# Changing a minibinder against a DUF4174 domain-containing protein

The starting design is a 63-residue minibinder that lays two helices against its target, a DUF4174 domain-containing protein from Bacteroidota. All structures and binding effects described here are computed rather than measured.

Target sequence, possibly one domain of the protein: MTFHNGLGQNLQSHKWNSRVILLFSDEFDSEKLQLQRTEIFSDPDGLKDRKLIVYTVLRSGYSKEPFKGEWIKSNQFASLKKSKEDFEVVLIGLDGMVKFRNDSLVPIQRIFDIIDGMPMRRLELKQKN

Starting design: MKFKSEEEFRKRLGRSLKRLATLIKKLEEAEKKGKKDAIKFLLELIEFYIKRIIKIIKDYEKQ

Folding the sequences together gives this model.
């Protein structure tokens, strides 16, 4: 059964554990969405190293990537979309805050560069104590 | 960008080159199907990875 944290419950479960990429699209078969999904998974080791979790979010529900044919019928992430366009990429940091938005296709290395410039990421890479 | 080793440089460069090659193949496919939006986005990605390859090389030379 789900917790009762209201809006942002799934984001709360990721806080301080994972970074999140949300891929908003009006249609699953949108070519823009499919190109973005392929681009994100072109460097799976880079995703893992940065503890990135990826969700594809449609109007009717969402699915965790990699897509396995199953949709969760929920509007859980819907309020986080702000672009009027039929597509938006959102990056959520470890602190649960939005760090980046774009309503056009985003190279995965741009997302990695953003994460790698964050103080928490730099500290983790630099020090071990 | 700073690299910890020559091996890290070669791996980063190699990954970018491999991704670029894949994008060029996808561009050919999109052109055959006449998918104008896909063509536009693939060209933007190709440009990004070209610029990134140049930056990787220049950053390595300067460290």
């Amino acid at each position: 059964m789900t917790f009762h944290n209201g809006l942002g419950q799934n984001l709360q479960s990721h806080k301080w554990n994972s970074r999140v990429i949300l891929l908003f699209s009006d249609e699953f078969d949108s070519e823009k969405l499919q190109l973005q999904r392929t681009e994100i998974f072109s460097d799976p080791d880079g995703l893992k190293d940065r503890k990135l979790i990826v969700y594809t979010v449609l109007r009717s529900g969402y699915s965790k990537e990699p897509f396995k044919g199953e949709w969760i019928k929920s509007n859980q992430f819907a309020s986080l979309k702000k672009s009027k366009e039929d597509f938006e990429v959102v990056l959520i940091g470890l602190d649960g805050m939005v760090k980046f938005r774009n309503d056009s296709l985003v190279p995965i290395q741009r997302i990695f560069d953003i994460i790698d410039g964050m103080p928490m990421r730099r500290l983790e890479l630099k020090q071990k104590n | 960008m700073k690299f910890k080793s020559e091996e890290e440089f070669r791996k980063r460069l190699g990954r970018s080159l491999k991704r670029l090659a894949t994008l060029i193949k996808k561009l050919e496919e999109a052109e055959k199907k006449g998918k104008k939006d896909a063509i536009k986005f693939l060209l933007e990605l190709i440009e990004f990875y070209i610029k990134r390859i140049i930056k990787i090389i220049k950053d390595y030379e300067k460290q």

The binder's helix 2 provides most of the interface. Its Ala38, Phe41, Leu42 and Leu45 cover a patch formed by target Glu31, Lys32, Leu35, Glu39, Leu105 and Pro107. Farther along, binder Phe48 rests by target Pro107, Tyr49 hydrogen-bonds to target Glu39, and Arg52 pairs with target Asp113. From helix 1, Arg15 and Arg19 form salt bridges with target Asp43 and Glu39, respectively, while Lys35 in the binder's loop pairs with target Glu31.

## F48Q + R52K

Does F48Q + R52K make this binder stickier to the target?

Prediction: No, far less sticky.

In helix 2, Phe48 lies against target Pro107, Gln109 and Arg110, while Arg52 bonds to target Gln109 and Asp113. The variant has no reliable pose, so its contacts are unknown. Losing the aromatic ring, arginine's branched tip or both could be responsible.

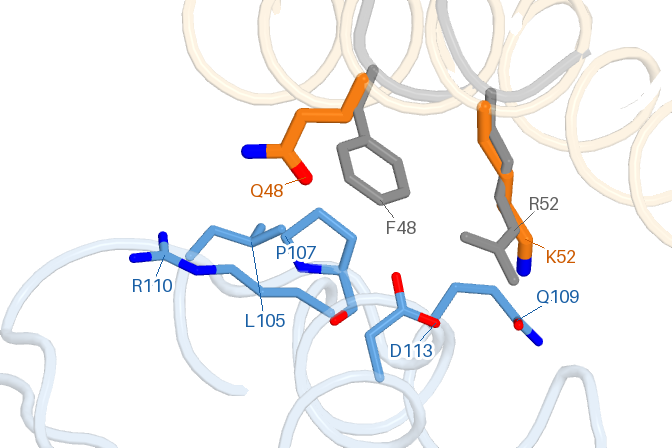
F48Q + R52K laid onto the earlier pose, with old side chains gray, new ones orange and target Pro107, Gln109, Arg110 and Asp113 blue. Here and below, any dashes link polar atoms that lie close in one sampled model; the text counts only contacts that most of the models share.

## R19F

Is R19F likely to make the binder stickier?

Prediction: No, likely much less sticky.

Arg19 in helix 1 pairs with target Glu39 and rests against target Ser42. Phenylalanine cannot form that salt bridge, and the variant cannot be placed with confidence. A nonpolar ring seems poorly suited to this acidic site.

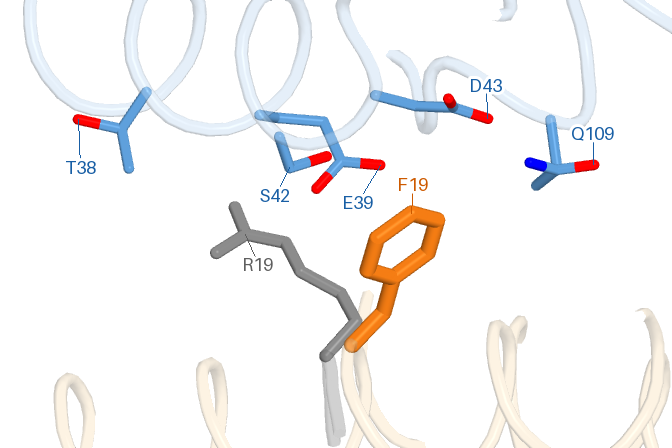
R19F beside target Glu39, Ser42 and Asp43.

## K26R

Does K26R improve binding to the target?

Prediction: No, it is roughly neutral.

Lys26 in helix 1 only grazes target Thr38, and arginine finds no lasting contact. Exchanging positive side chains at the rim probably matters little. The change is not kept.

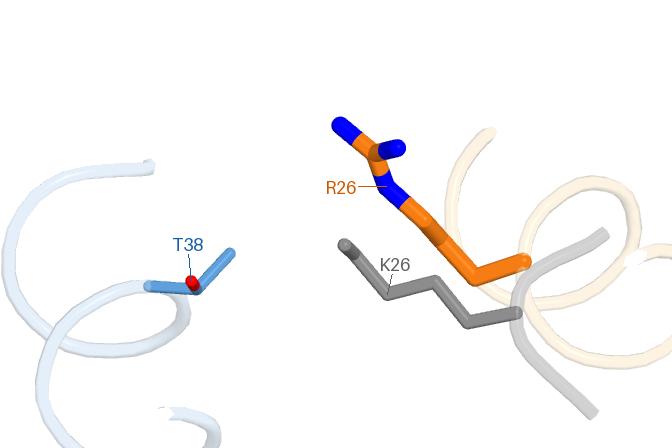
K26R near target Thr38.

## R19K + Y49R

Can I order R19K + Y49R without losing binding?

Prediction: No, binding likely drops sharply.

Binder Arg19 and Tyr49 converge on target Glu39 from different helices. Both replacements are positive, yet no dependable pose emerges. This suggests that the site needs particular shapes as well as charge, though the two changes cannot be separated here.

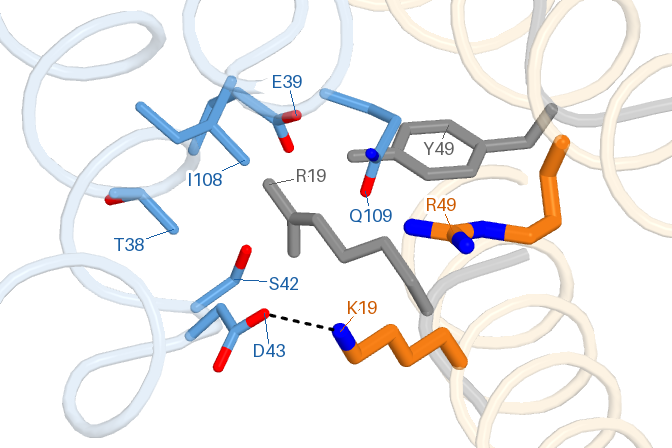
R19K + Y49R around target Glu39, Ser42 and Gln109.

## R52K

Could R52K weaken the interaction with the target, or might it strengthen it?

Prediction: It likely weakens it.

Binder Arg52 hydrogen-bonds to target Gln109 while forming a salt bridge with target Asp113. Lysine keeps the charge but may be unable to serve both partners; its pose is uncertain. The setback is smaller than with F48Q + R52K.

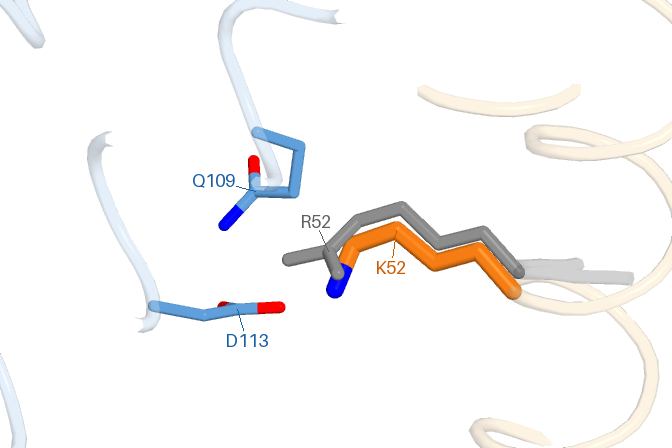
R52K beside target Gln109 and Asp113.

## Y49K

Does Y49K lose or gain affinity relative to the best design so far?

Prediction: It loses affinity.

Binder Tyr49 hydrogen-bonds to target Glu39 and packs against both it and target Gln109. The variant's placement is unresolved, but a flexible lysine is plausibly a poor substitute for a rigid ring with a hydroxyl. The starting design remains the best so far.

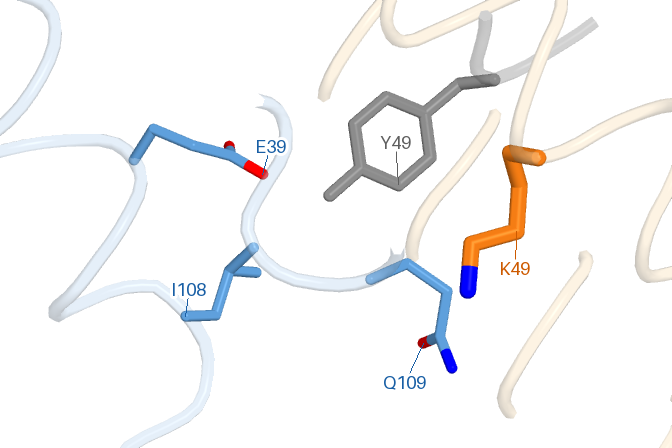
Y49K near target Glu39, Ile108 and Gln109.

## D37T + F48Q

Does D37T + F48Q make this binder stickier to the target?

Prediction: Yes, stickier. Both changes carry forward.

In helix 2, Asp37 has no stable contact, whereas Thr37 rests on target Glu31, perhaps relieving repulsion between acids. Binder Gln48 keeps only the target Pro107 contact of the old ring. Elsewhere, binder Met1 meets target Asp113, and binder Arg12 pairs with target Asp113 and Asp116. Neither change is isolated, and the poor showing of F48Q alongside R52K cautions against crediting glutamine alone.

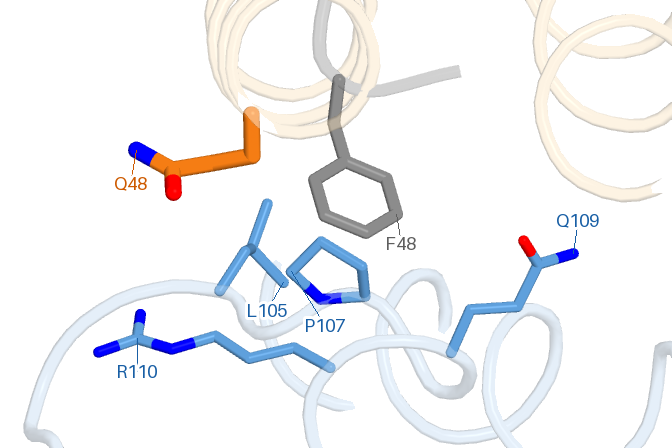
F48Q beside target Pro107, Gln109 and Arg110.

## F41I

Is F41I likely to make the binder stickier?

Prediction: No, likely about unchanged.

Isoleucine in helix 2 touches the same target residues as phenylalanine: Glu31, Lys32, Leu35 and Leu105. Binder Gln48 also gains a hydrogen bond to the backbone of target Leu105. The patch apparently does not require an aromatic ring, but the design retains Phe41.

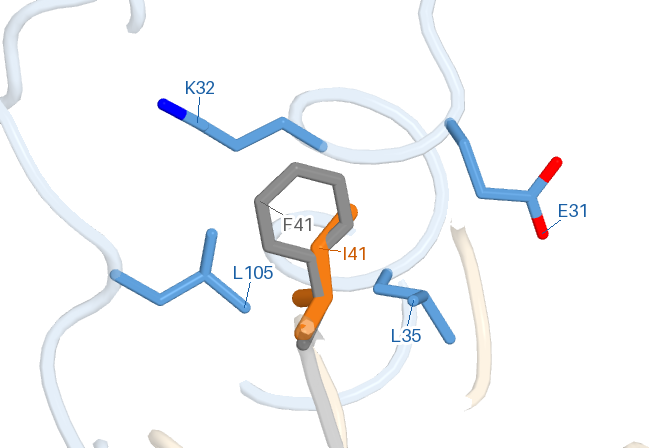
F41I among target Glu31, Lys32, Leu35 and Leu105.

## R19H + E44Q

Does R19H + E44Q improve binding to the target?

Prediction: No, it makes binding much worse.

Histidine is shorter than binder Arg19 and mostly uncharged, so it is unlikely to preserve the salt bridge to target Glu39. Glu44 in helix 2 merely brushes target Leu105. That makes R19H the likelier cause, although there is no trustworthy pose to inspect.

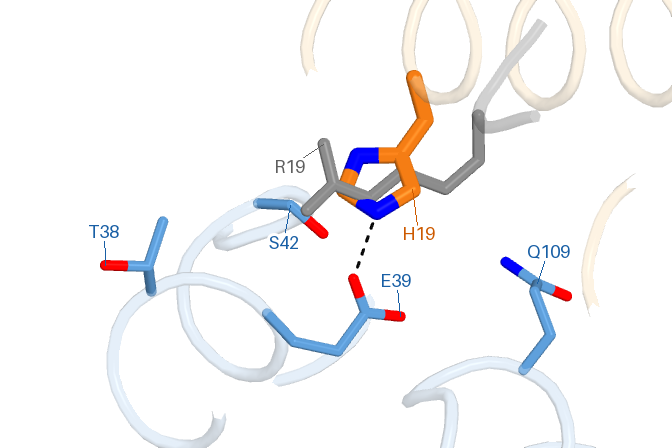
R19H near target Thr38, Glu39 and Ser42.

## L23Y + T37R

Can I order L23Y + T37R without losing binding?

Prediction: No, binding likely drops.

Leu23 in helix 1 hardly reaches target Glu39, while tyrosine packs against it and adds a hydrogen bond. However, binder Arg37 only skims target Glu31, where threonine sits more closely. Binder Met1, Arg12 and Arg15 also lose contacts with target Asp113, Asp116 and Gln109, respectively. These losses may outweigh the local gain.

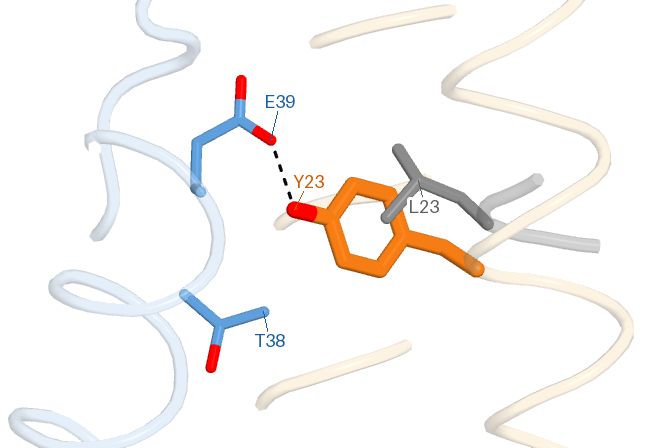
L23Y beside target Thr38 and Glu39.

## R15F + F41Y

Could R15F + F41Y weaken the interaction, or might it strengthen it?

Prediction: It should stay similar.

In helix 1, Phe15 trades the backbone hydrogen bond between Arg15 and target Gln109 for packing against target Ser42, Asp43 and Gln109. Binder Ser16 loses its bonds to target Gln109, while binder Tyr41 keeps phenylalanine's partners. Gains and losses may cancel, and neither change is kept.

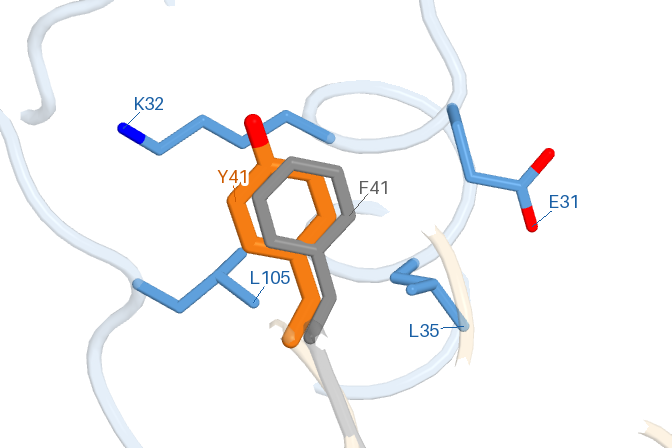
F41Y among target Glu31, Lys32, Leu35 and Leu105.

## R19Q + A38M

Does R19Q + A38M lose or gain affinity relative to the best design so far?

Prediction: It loses affinity.

Met38 in helix 2 engages target Glu31 and Leu35 more fully than alanine does. Binder Gln19, however, gives up the salt bridge and only grazes target Glu39 and Ser42, and some contacts with target Gln109 and Asp113 disappear. Losing arginine is the likelier cause, given the other variants at that position.

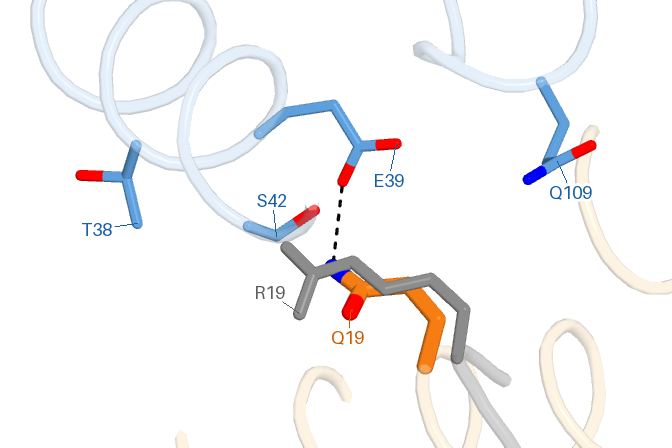
R19Q near target Thr38, Glu39 and Ser42.

## E44R + L45I

Does E44R + L45I make this binder stickier to the target?

Prediction: No, far less sticky.

Leu45 sits midway along helix 2 against target Glu39 and Pro107, while binder Glu44 is peripheral. Isoleucine branches nearer the backbone and may fit badly, or the charge reversal may hurt. Without a reliable pose, the cause stays open.

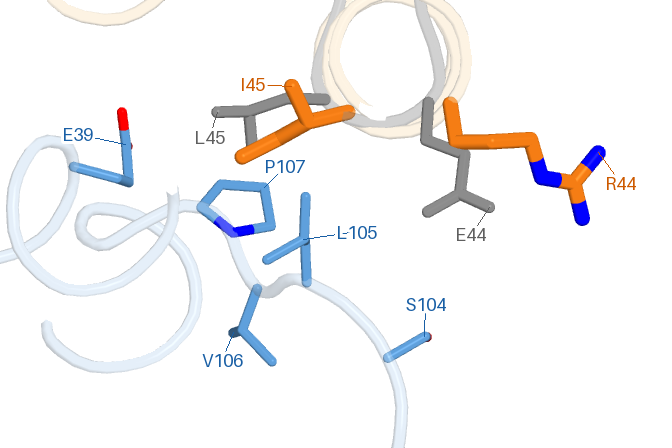
E44R + L45I beside target Glu39, Leu105 and Pro107.

## A38S + F41V

Is A38S + F41V likely to make the binder stickier?

Prediction: Yes, likely stickier. Both changes carry forward.

Where binder Ala38 makes only faint contact, serine hydrogen-bonds to target Glu31. Binder Val41 leaves target Leu105 but still covers target Glu31, Lys32 and Leu35. Binder Glu44 gains a salt bridge to target Lys32, as binder Arg12 loses one to target Asp116. Compact side chains may let the polar groups meet, though the credit belongs to the pair.

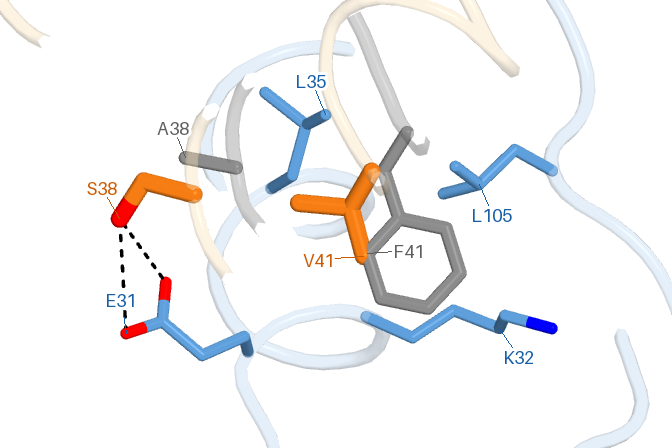
A38S + F41V among target Glu31, Lys32, Leu35 and Leu105.

## V41L + Y49M

Does V41L + Y49M improve binding to the target?

Prediction: No, it makes binding much worse.

Methionine lacks the hydroxyl that binder Tyr49 offers target Glu39, and the ring that lies against target Pro107 and Gln109. The variant finds no convincing pose. Since binder position 41 accepts several side chains, Y49M is the stronger suspect.

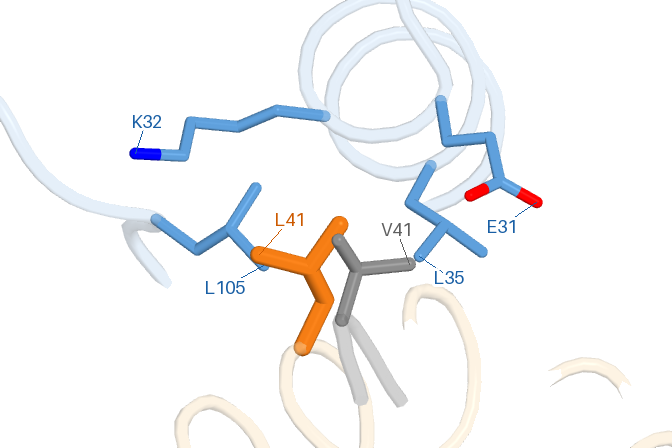
V41L near target Glu31, Lys32, Leu35 and Leu105.

## R52D

Can I order R52D without losing binding?

Prediction: Yes, binding should improve greatly. The change carries forward.

Binder Arg52 engages target Gln109 and Asp113, whereas aspartate forms a salt bridge with target Arg110. Binder Gln48 also gains a hydrogen bond to that arginine. Around target Gln109, binder Arg15 swaps its backbone hydrogen bond for a new one, and binder Ser16 loses its bonds. Pairing with target Arg110, which neither arginine nor lysine can do, appears more valuable than the old contacts.

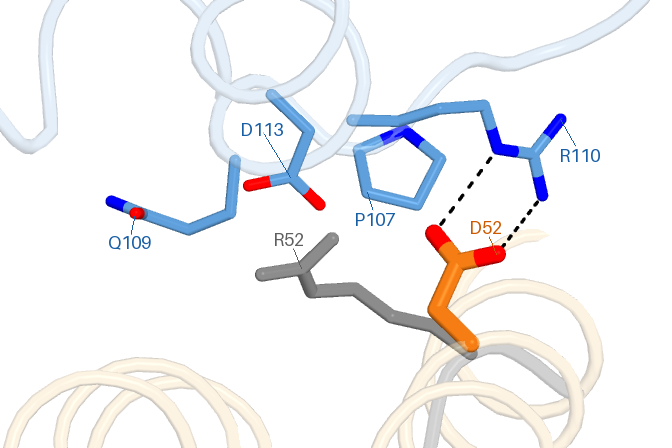
R52D beside target Gln109, Arg110 and Asp113.

## M1L + R19Y

Could M1L + R19Y weaken the interaction, or might it strengthen it?

Prediction: It likely weakens it severely.

Met1, at the binder's N-terminus, rests on target Asp113, and binder Arg19 still pairs with target Glu39. The new contacts cannot be assigned with confidence. The result resembles R19F, pointing to the lost arginine, though M1L may contribute.

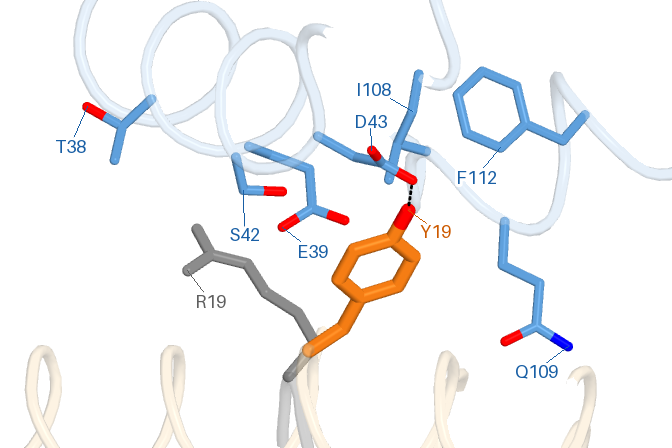
R19Y near target Glu39, Ser42, Asp43 and Gln109.

## E44I

Does E44I lose or gain affinity relative to the best design so far?

Prediction: Neither a clear gain nor a clear loss.

Binder Glu44 forms a salt bridge with target Lys32, while isoleucine leans against target Leu105. Nonpolar packing seems to compensate for the lost charge pair, and the design keeps Glu44.

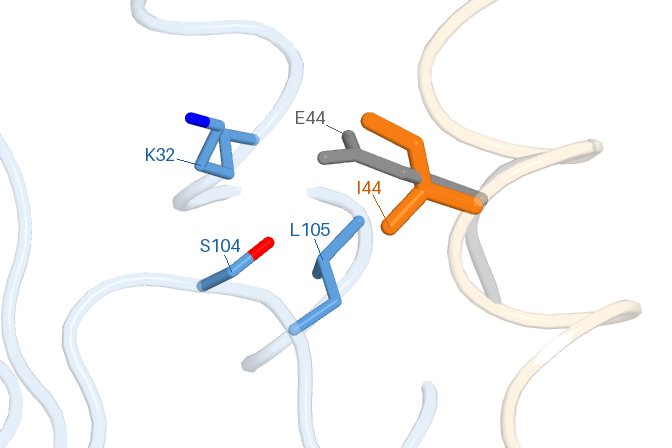
E44I beside target Lys32, Ser104 and Leu105.

## D37T + A38S + F41V + F48Q + R52D

The best design overall combines these changes. It is predicted to bind far better than the starting design, with a confidently modelled interface.

Final design: MKFKSEEEFRKRLGRSLKRLATLIKKLEEAEKKGKKTSIKVLLELIEQYIKDIIKIIKDYEKQ

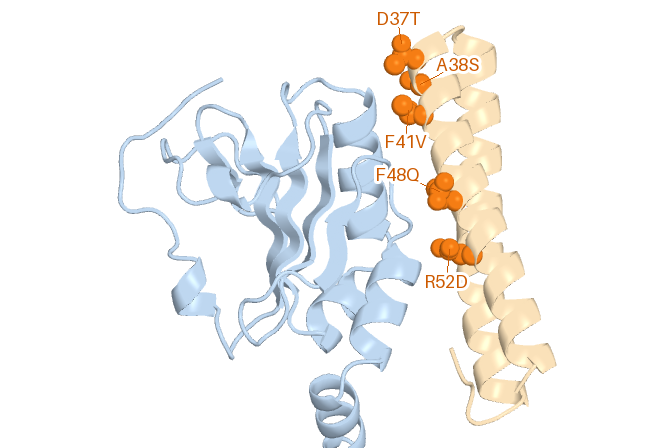
The whole final complex, with the target pale blue, the binder pale orange and side chains that differ from the start as orange spheres.

## What this target wants from a binder

The predictions favor keeping binder Arg19 and Tyr49 around target Glu39: a long, positive side chain and a ring that can donate a hydrogen bond. Beside them, binder Leu42 and Leu45 supply nonpolar packing over target Leu35, Leu105 and Pro107, although neither leucine is tested alone.

At one end of helix 2, the predictions strongly favor an acidic Asp52 facing target Arg110, with binder Gln48 hydrogen-bonding alongside. At the other, they favor small, polar Thr37 and Ser38 against target Glu31, and a compact, nonpolar Val41 over target Leu35. The evidence for these three comes from paired changes. Binder positions 26, 41 and 44 each tolerate a substitution made alone.

The main thing to avoid is replacing binder Arg19 or Tyr49, since every variant that does so is predicted to bind worse, even when the newcomer is positively charged. Lysine at binder position 52 is also disfavored, and bulkier side chains that add local contacts deserve caution when established contacts disappear elsewhere.